The target, a RelE-family toxin from a toxin-antitoxin system of the Microgenomates group: MKVIYHPEVDKTIRDLSNKENSRVVKVVDFFESSKFLLDQKYLKKIMKGLWELRAGRYRLLFGISGGNAIVTRLFLKKTQKTPDREIKLAIKRLNEYEQ

The starting design, a 73-residue minibinder: MTLEERKAMLLELADQLKEDAKEAYRENYAEYERLARAGKKKEAKEMIEFAQNDFREDMQFADLIVAITLAMQ

Predicted complex (target, then binder):
């Protein structure tokens, strides 16, 4: 299983500061290299088919499509609850990879 | 990259994430204090609960990375 970035997420990662970029890239590499063996208590399940991964101050929303993890949002989390706007956009983007 | 180099990088990442968590907690606690001084009780309560929960979860995630790294073959 590999991690695939939605084009807009890829652009956002490239525009991060060096420190923030480094955290995201290293955490995603760890996630990918661990073959997704992370305990679900360290992956927040947002809903069926959508999870949240921690990367420093940022959060990545991803779903599974075609045997790959599709990262559809990257955002700075300031509240305990994941904003509905982030969830809605993540779902919309994930649908682009289905069928 | 060798296994040992990969482990060293992951242990360093875990250390960096723990420092990030401490920094984030300090910033969130300062925001809590600001909201409390402004009389915004609901927002202040939500902020300190988030700060405490987020710090705990950040530290747990870093500890998981360490545990998985030390078990790598």

All structures and binding effects described here were computed, and none was measured.

The site combined exposed hydrophobic side chains with many positive charges. A target helix presented Val27 and Phe30 alongside Arg23 and Lys26, while neighbouring strands and loops supplied Tyr42, Arg54, Arg57, Arg59 and the stretch from Lys77 to Gln80.

The binder laid two helices across this surface. On helix 1, Leu10, Leu13 and Leu17 covered the target helix, and Asp20, Glu23 and Glu27 formed salt bridges. On helix 2, Phe50 rested against the target's Lys77–Gln80 loop, and Asp54, Glu57 and Asp58 gathered around target Arg54. Binder Phe61, Leu64, Ile65 and Ile68 continued that face as a hydrophobic strip. Each variant was built from and compared with the reference, meaning the best design so far, initially the starting design.

Leu13→Trp/Ala24→Trp/Ile68→Met made the modelled interaction much weaker. On helix 1, Trp13 kept the leucine's contacts and reached target Phe30, while Trp24 stayed against target Arg57. Met68 on helix 2 still met target Phe30. However, binder Leu10 lost target Phe30, and binder Gln16 lost target Arg23. The large rings may have displaced their neighbours, though no single edit could be blamed.

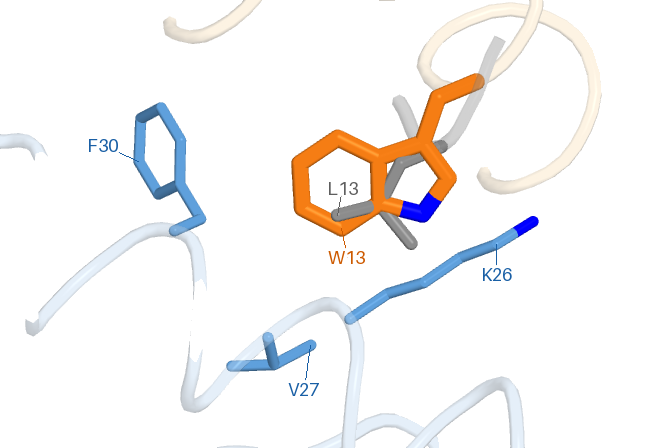
Leu13→Trp beside target Lys26, Val27 and Phe30, with the old side chain gray, the new one orange and target residues blue. Throughout, dashed lines are the polar contacts of just the one model drawn; only those that persist from model to model count as bonds in the text.

With Met9→Phe/Ala24→Tyr/Gln60→Glu, the modelled interaction stayed about the same. Phe9 gained a contact with target Lys26, and Tyr24 touched target Gly56 as well as Arg57. On helix 2, Glu60 paired with target Lys41 and leaned on Tyr42 beside it. Meanwhile, binder Leu13 left target Val27, and binder Asp58 lost its salt bridge to target Arg59. Gains and losses may have cancelled.

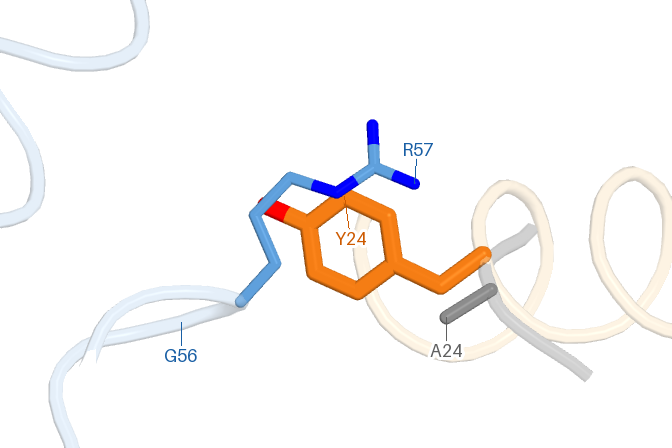
Ala24→Tyr with target Gly56 and Arg57.

Lys41→Phe, on binder helix 2, left the modelled interaction essentially unchanged. Neither side chain made a lasting contact with the target, which probably explains why exchanging a charge for an aromatic ring mattered so little.

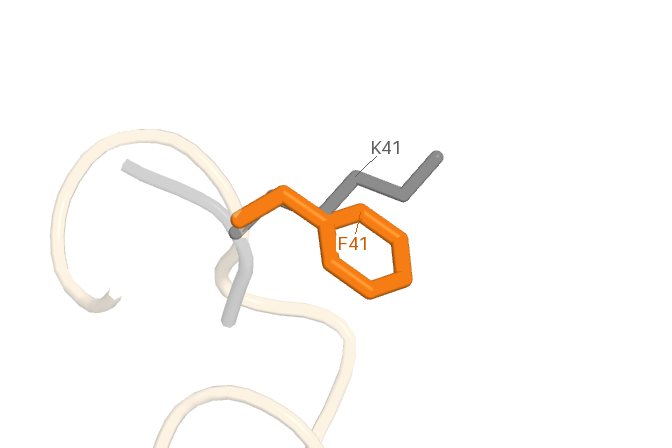
Binder Lys41→Phe, with no target residue near enough to draw.

The variant Glu23→Phe/Asp54→Thr/Gln60→Met also had about the same modelled strength as the reference. Phe23 gave up a salt bridge to target Lys19 and only grazed target Arg57, while Met60 scarcely reached target Tyr42. Binder Asp54 had paired with target Arg54 and Arg59, and threonine kept a hydrogen bond to the latter. A neutral polar group seemed adequate here, with binder Asp58 still nearby.

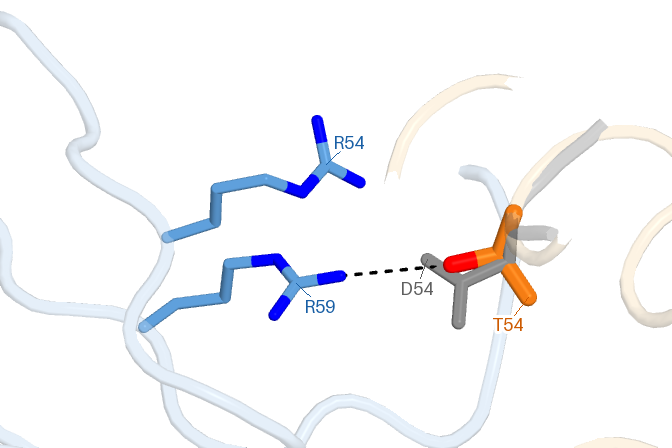
Asp54→Thr facing target Arg54 and Arg59.

After Asn53→Tyr/Asp54→Tyr/Phe61→Asp, the modelled interaction became much weaker. The binder could not be placed reliably, so only the old contacts offered clues. On helix 2, Asn53 had brushed target Gln80, Asp54 had engaged the target's arginines, and Phe61 had lain against target Val27, Leu53 and Arg54. Removing a paired charge while putting another into a largely hydrophobic spot was plausibly costly.

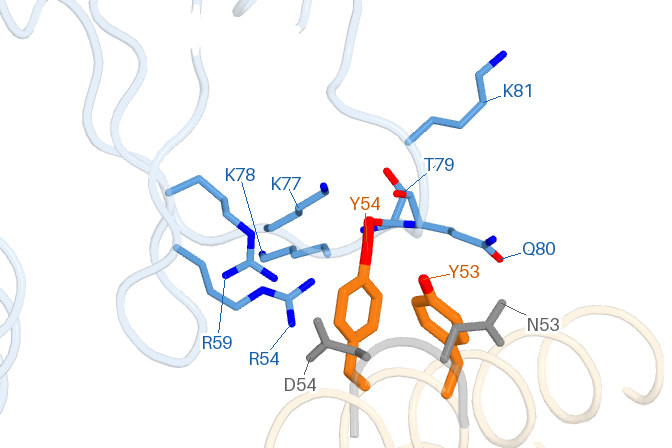
Asp54→Tyr and Asn53→Tyr near target Arg54, Arg59 and Lys77 through Lys81.

Glu57→Asp made little difference to the modelled interaction. This helix 2 side chain became shorter by a methylene group but kept its salt bridge with target Arg54. A long, flexible arginine could presumably accommodate either acid.

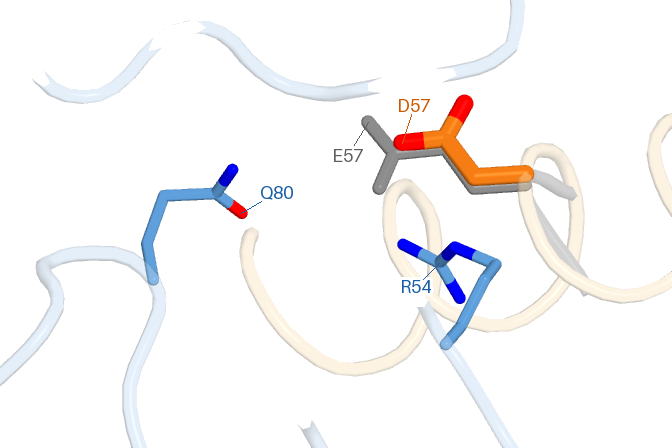
Glu57→Asp beside target Arg54 and Gln80.

With Gln16→Glu/Asp58→Ser/Ile65→Met, the modelled interaction got stronger. On helix 1, Glu16 turned a hydrogen bond with target Arg23 into a salt bridge. On helix 2, Ser58 replaced salt bridges to target Arg54 and Arg59 with a hydrogen bond to the former, and Met65 stayed on target Phe30. Elsewhere, binder Met9 reached target Lys26, binder Leu17 moved from target Val27 to Arg23, and binder Asp20 gained target Arg57, while the bridges to target Lys19 disappeared. Better charge pairing along helix 1 may have helped, but the edits were not tested separately. All three were carried forward in the new reference.

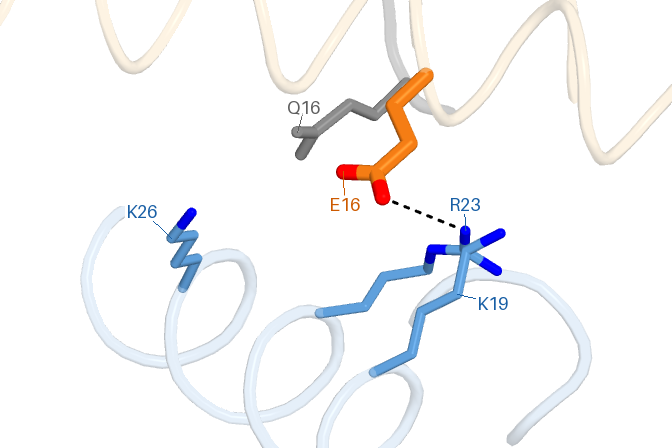
Gln16→Glu among target Lys19, Arg23 and Lys26.

Leu64→Ala left the modelled interaction about where it was. Alanine still touched target Tyr42 from helix 2, suggesting that leucine's extra bulk contributed little. The reference kept Leu64.

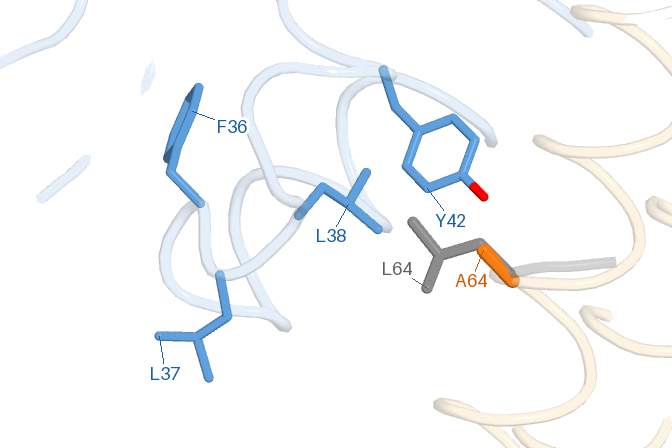
Leu64→Ala with target Phe36, Leu37, Leu38 and Tyr42.

Phe61→Arg weakened the modelled interaction greatly. The ring had rested on target Val27 and Arg54, whereas arginine lay against target Lys44 in a shifted pose. Binder Met9 and Leu13 came off target Lys26, and binder Leu10 left target Phe30. A positive side chain was probably a poor substitute for a hydrophobic ring on so basic a surface.

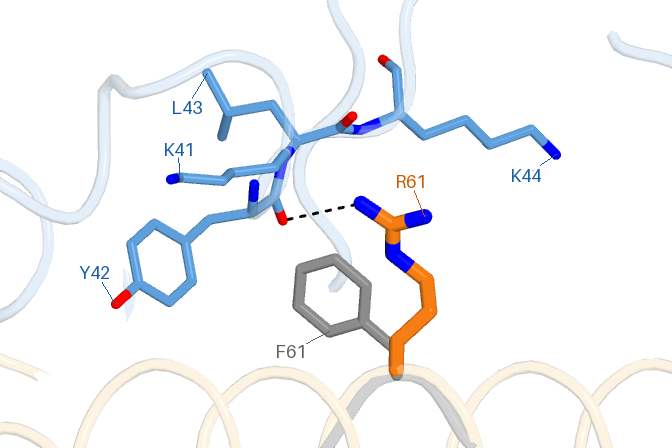
Phe61→Arg near target Lys41 through Lys44, with the old binder laid onto the new pose.

Arg6→Thr/Phe50→Leu/Phe61→Met gave a much weaker modelled interaction. Near the start of helix 1, Thr6 lost the arginine's hydrogen bond to target Ser33. Leu50 kept target Thr79 and Gln80 but no longer reached Lys77 and Lys78 in that loop, and Met61 kept target Arg54 without target Val27. The helix 2 replacements were still hydrophobic, so the breadth of the rings may have mattered, although the edit at position 6 could have contributed too.

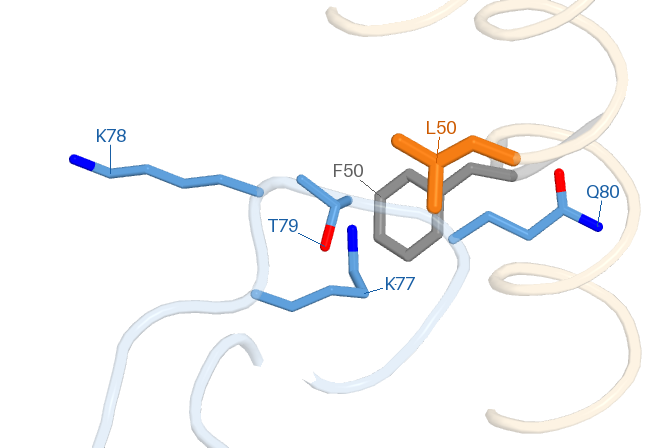
Phe50→Leu against target Lys77, Lys78, Thr79 and Gln80.

Following Gln52→Asp, the modelled interaction was far weaker. Neither residue made a steady target contact, yet the binder adopted a different pose, so local contacts did not explain the result. Aspartate favors helices less than glutamine does and might have unsettled helix 2.

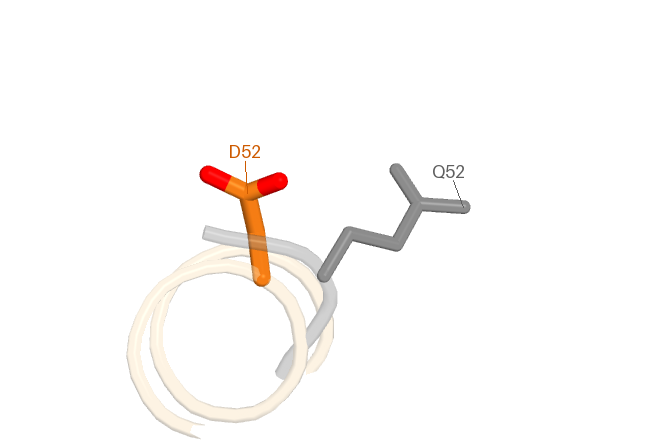
Gln52→Asp with the old binder laid onto the new pose and no target residue close enough to draw.

Leu17→Tyr, on helix 1, made the modelled interaction much weaker. Leucine had touched target Arg23, while tyrosine met target Val27 and the pose shifted. Binder Glu16 gained target Lys26, but binder Met9 lost that lysine, Leu13 lost target Val27, and Asp20 lost target Arg57. The ring may have been too large to fit without moving the helix.

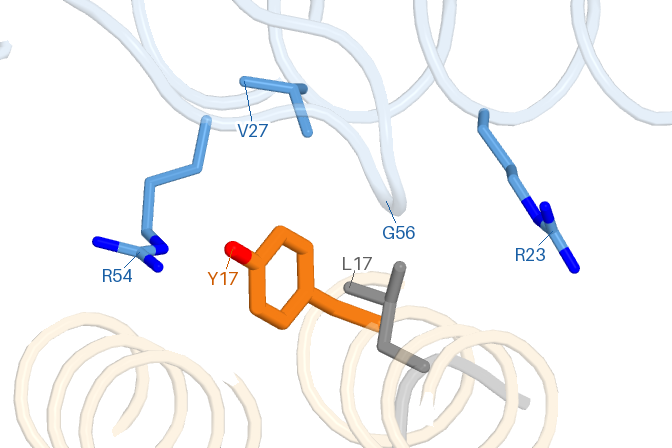
Leu17→Tyr among target Arg23, Val27, Arg54 and Gly56.

With Arg6→Asn/Leu10→Phe/Asp54→Trp, the modelled interaction weakened sharply. Asn6 lost the hydrogen bond to target Ser33, while Phe10 remained on target Phe30. Trp54 gave up the salt bridges to target Arg54 and Arg59 and lay against target Arg57 and Lys77 in a shifted pose. Losing that charge pairing was a plausible cause, though it was not isolated.

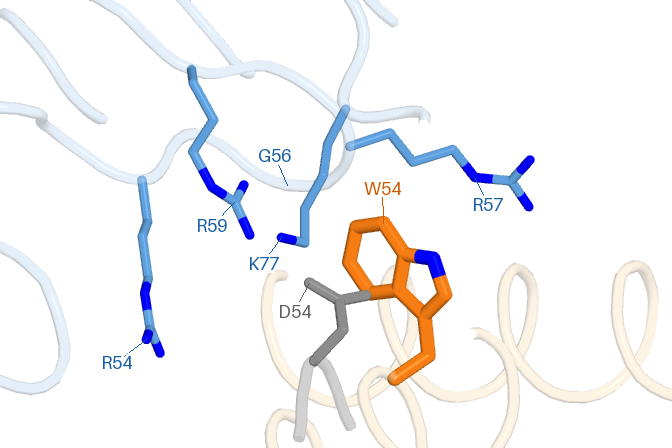
Asp54→Trp with target Arg54, Arg57, Arg59 and Lys77.

Asp20→Trp produced a weaker modelled interaction. From helix 1, aspartate had formed salt bridges with target Arg23 and Arg57. Tryptophan instead spread over target Arg23, Ala55, Gly56 and Tyr58, while binder Met9 and Leu13 lost contacts. Wider packing apparently did not repay the loss of a well-placed negative charge.

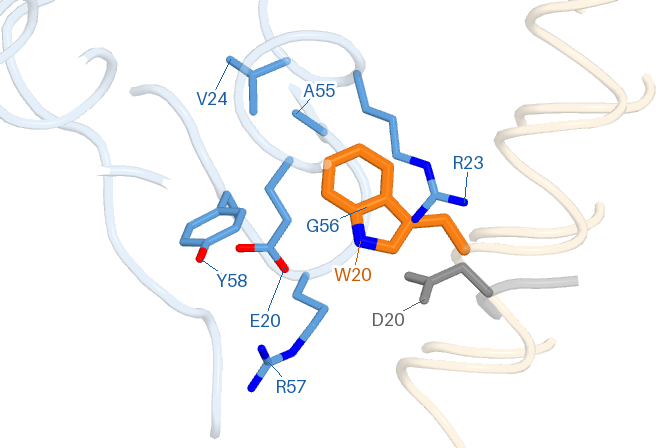
Asp20→Trp beside target Arg23 and Ala55 through Tyr58.

Leu10→Tyr produced a stronger modelled interaction. Leucine at this helix 1 position had touched only target Phe30. Tyrosine kept that contact, extended over target Asp29 and Ser33, and hydrogen-bonded to both, including the aspartate's backbone. A ring tipped with a hydroxyl probably suited this border between hydrophobic and polar surface. Tyr10 joined Glu16, Ser58 and Met65 in the new reference.

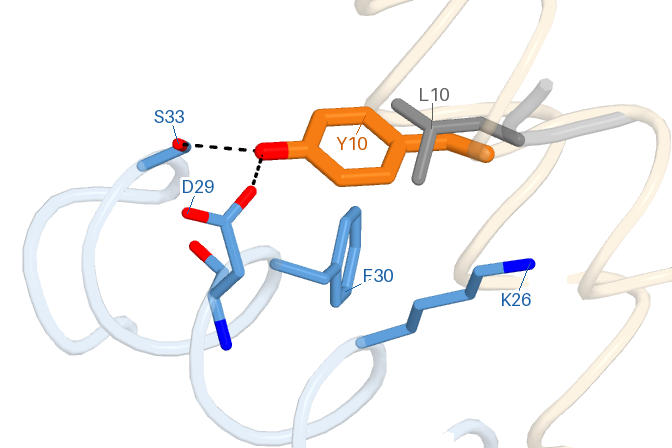
Leu10→Tyr beside target Lys26, Asp29, Phe30 and Ser33.

After Tyr10→Lys/Leu13→Phe/Glu23→Asp, the modelled interaction got weaker. Lys10 held none of the tyrosine's contacts, and binder Arg6, Met9 and Met72 lost target Asp29, Lys26 and Phe30, respectively. Phe13 added target Arg23 to the leucine's partners, and position 23 still only skimmed target Arg57. Removing the tyrosine was the likeliest cause, although the other edits could not be excluded.

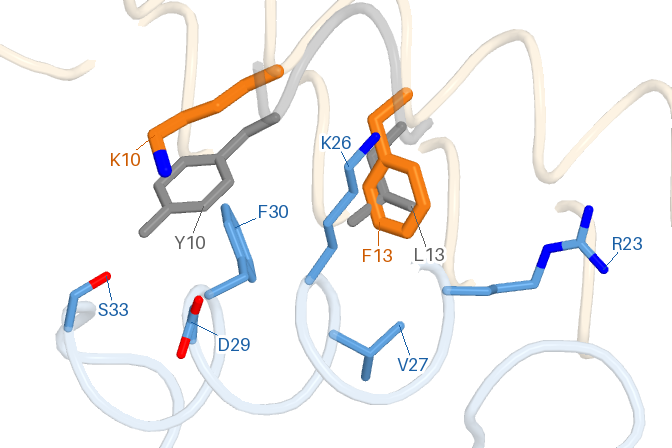
Tyr10→Lys and Leu13→Phe along target Arg23, Lys26, Val27, Asp29, Phe30 and Ser33.

Ala24→Gln/Asp54→Gln/Leu64→Gly brought no clear change in the modelled interaction. Gln24 stayed against target Arg57, and Gly64 hardly reached target Tyr42. Gln54 replaced the salt bridges with hydrogen bonds to target Arg54, Arg59 and Gln80, and binder Glu57 also bonded to that glutamine. This polar network may have stood in for the missing charge. None of these edits was kept.

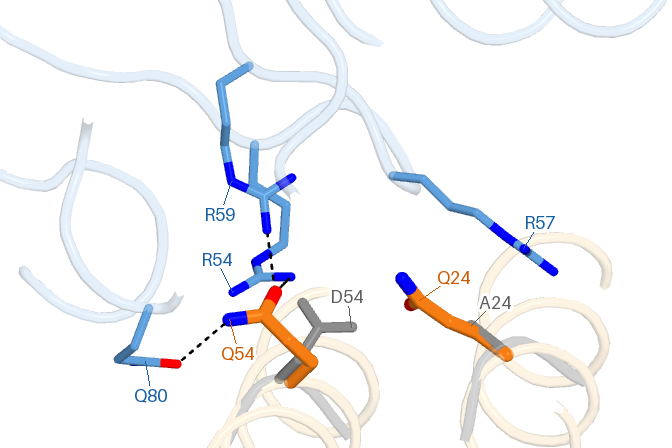
Asp54→Gln and Ala24→Gln with target Arg54, Arg57, Arg59 and Gln80.

Asp54→Ser left the modelled interaction far weaker. No dependable pose emerged, so the new contacts were unknown. Serine lacked the charge that had paired with target Arg54 and Arg59, and probably also the reach of glutamine. The similarly short threonine had been tolerated, but alongside other edits and with binder Asp58 present. Once position 58 was serine, the interface may have depended more heavily on position 54.

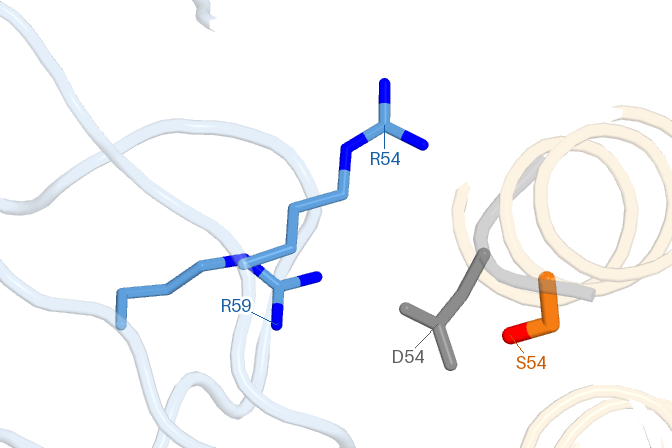
Asp54→Ser facing target Arg54 and Arg59.

The best design overall carried Leu10→Tyr/Gln16→Glu/Asp58→Ser/Ile65→Met. Its interface was predicted with confidence, and its modelled interaction was much stronger than that of the starting design.

Its sequence: MTLEERKAMYLELADELKEDAKEAYRENYAEYERLARAGKKKEAKEMIEFAQNDFRESMQFADLMVAITLAMQ

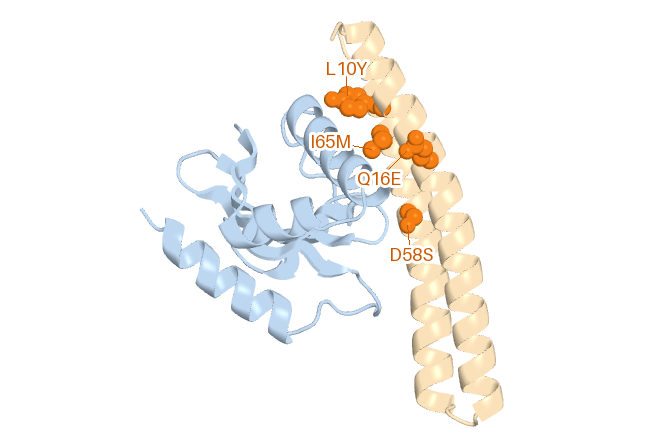
The whole final complex, with the target pale blue, the binder pale orange and side chains that differ from the start as orange spheres.

The predictions favored a binder that covered the target's Val27 and Phe30 with hydrophobic groups and met the surrounding arginines with acidic or polar ones. On binder helix 1, that meant tyrosine at position 10, reaching target Asp29, Phe30 and Ser33, leucine rather than tyrosine at 17, and aspartate at 20, between target Arg23 and Arg57. On helix 2, it meant phenylalanine at 61 and, at 54, aspartate or a polar side chain able to keep bonding to the target's arginines. Binder Leu13 and Phe50 also appeared useful, though they were changed only in combinations. Binder Glu16, Ser58 and Met65 were favored as a set, and the Glu16 salt bridge was not among the final design's steady contacts.

Binder positions 41, 57 and 64 tolerated the replacements tried. The predictions disfavored a positive charge at 61, bulky rings at 17 or 20, serine at 54 alongside Ser58, and aspartate at 52, even though that position lay away from the contacts. Variants with an aromatic residue at 54 also fared poorly. Extra contact alone was an unreliable guide to predicted binding, since it often came with the loss of contacts elsewhere.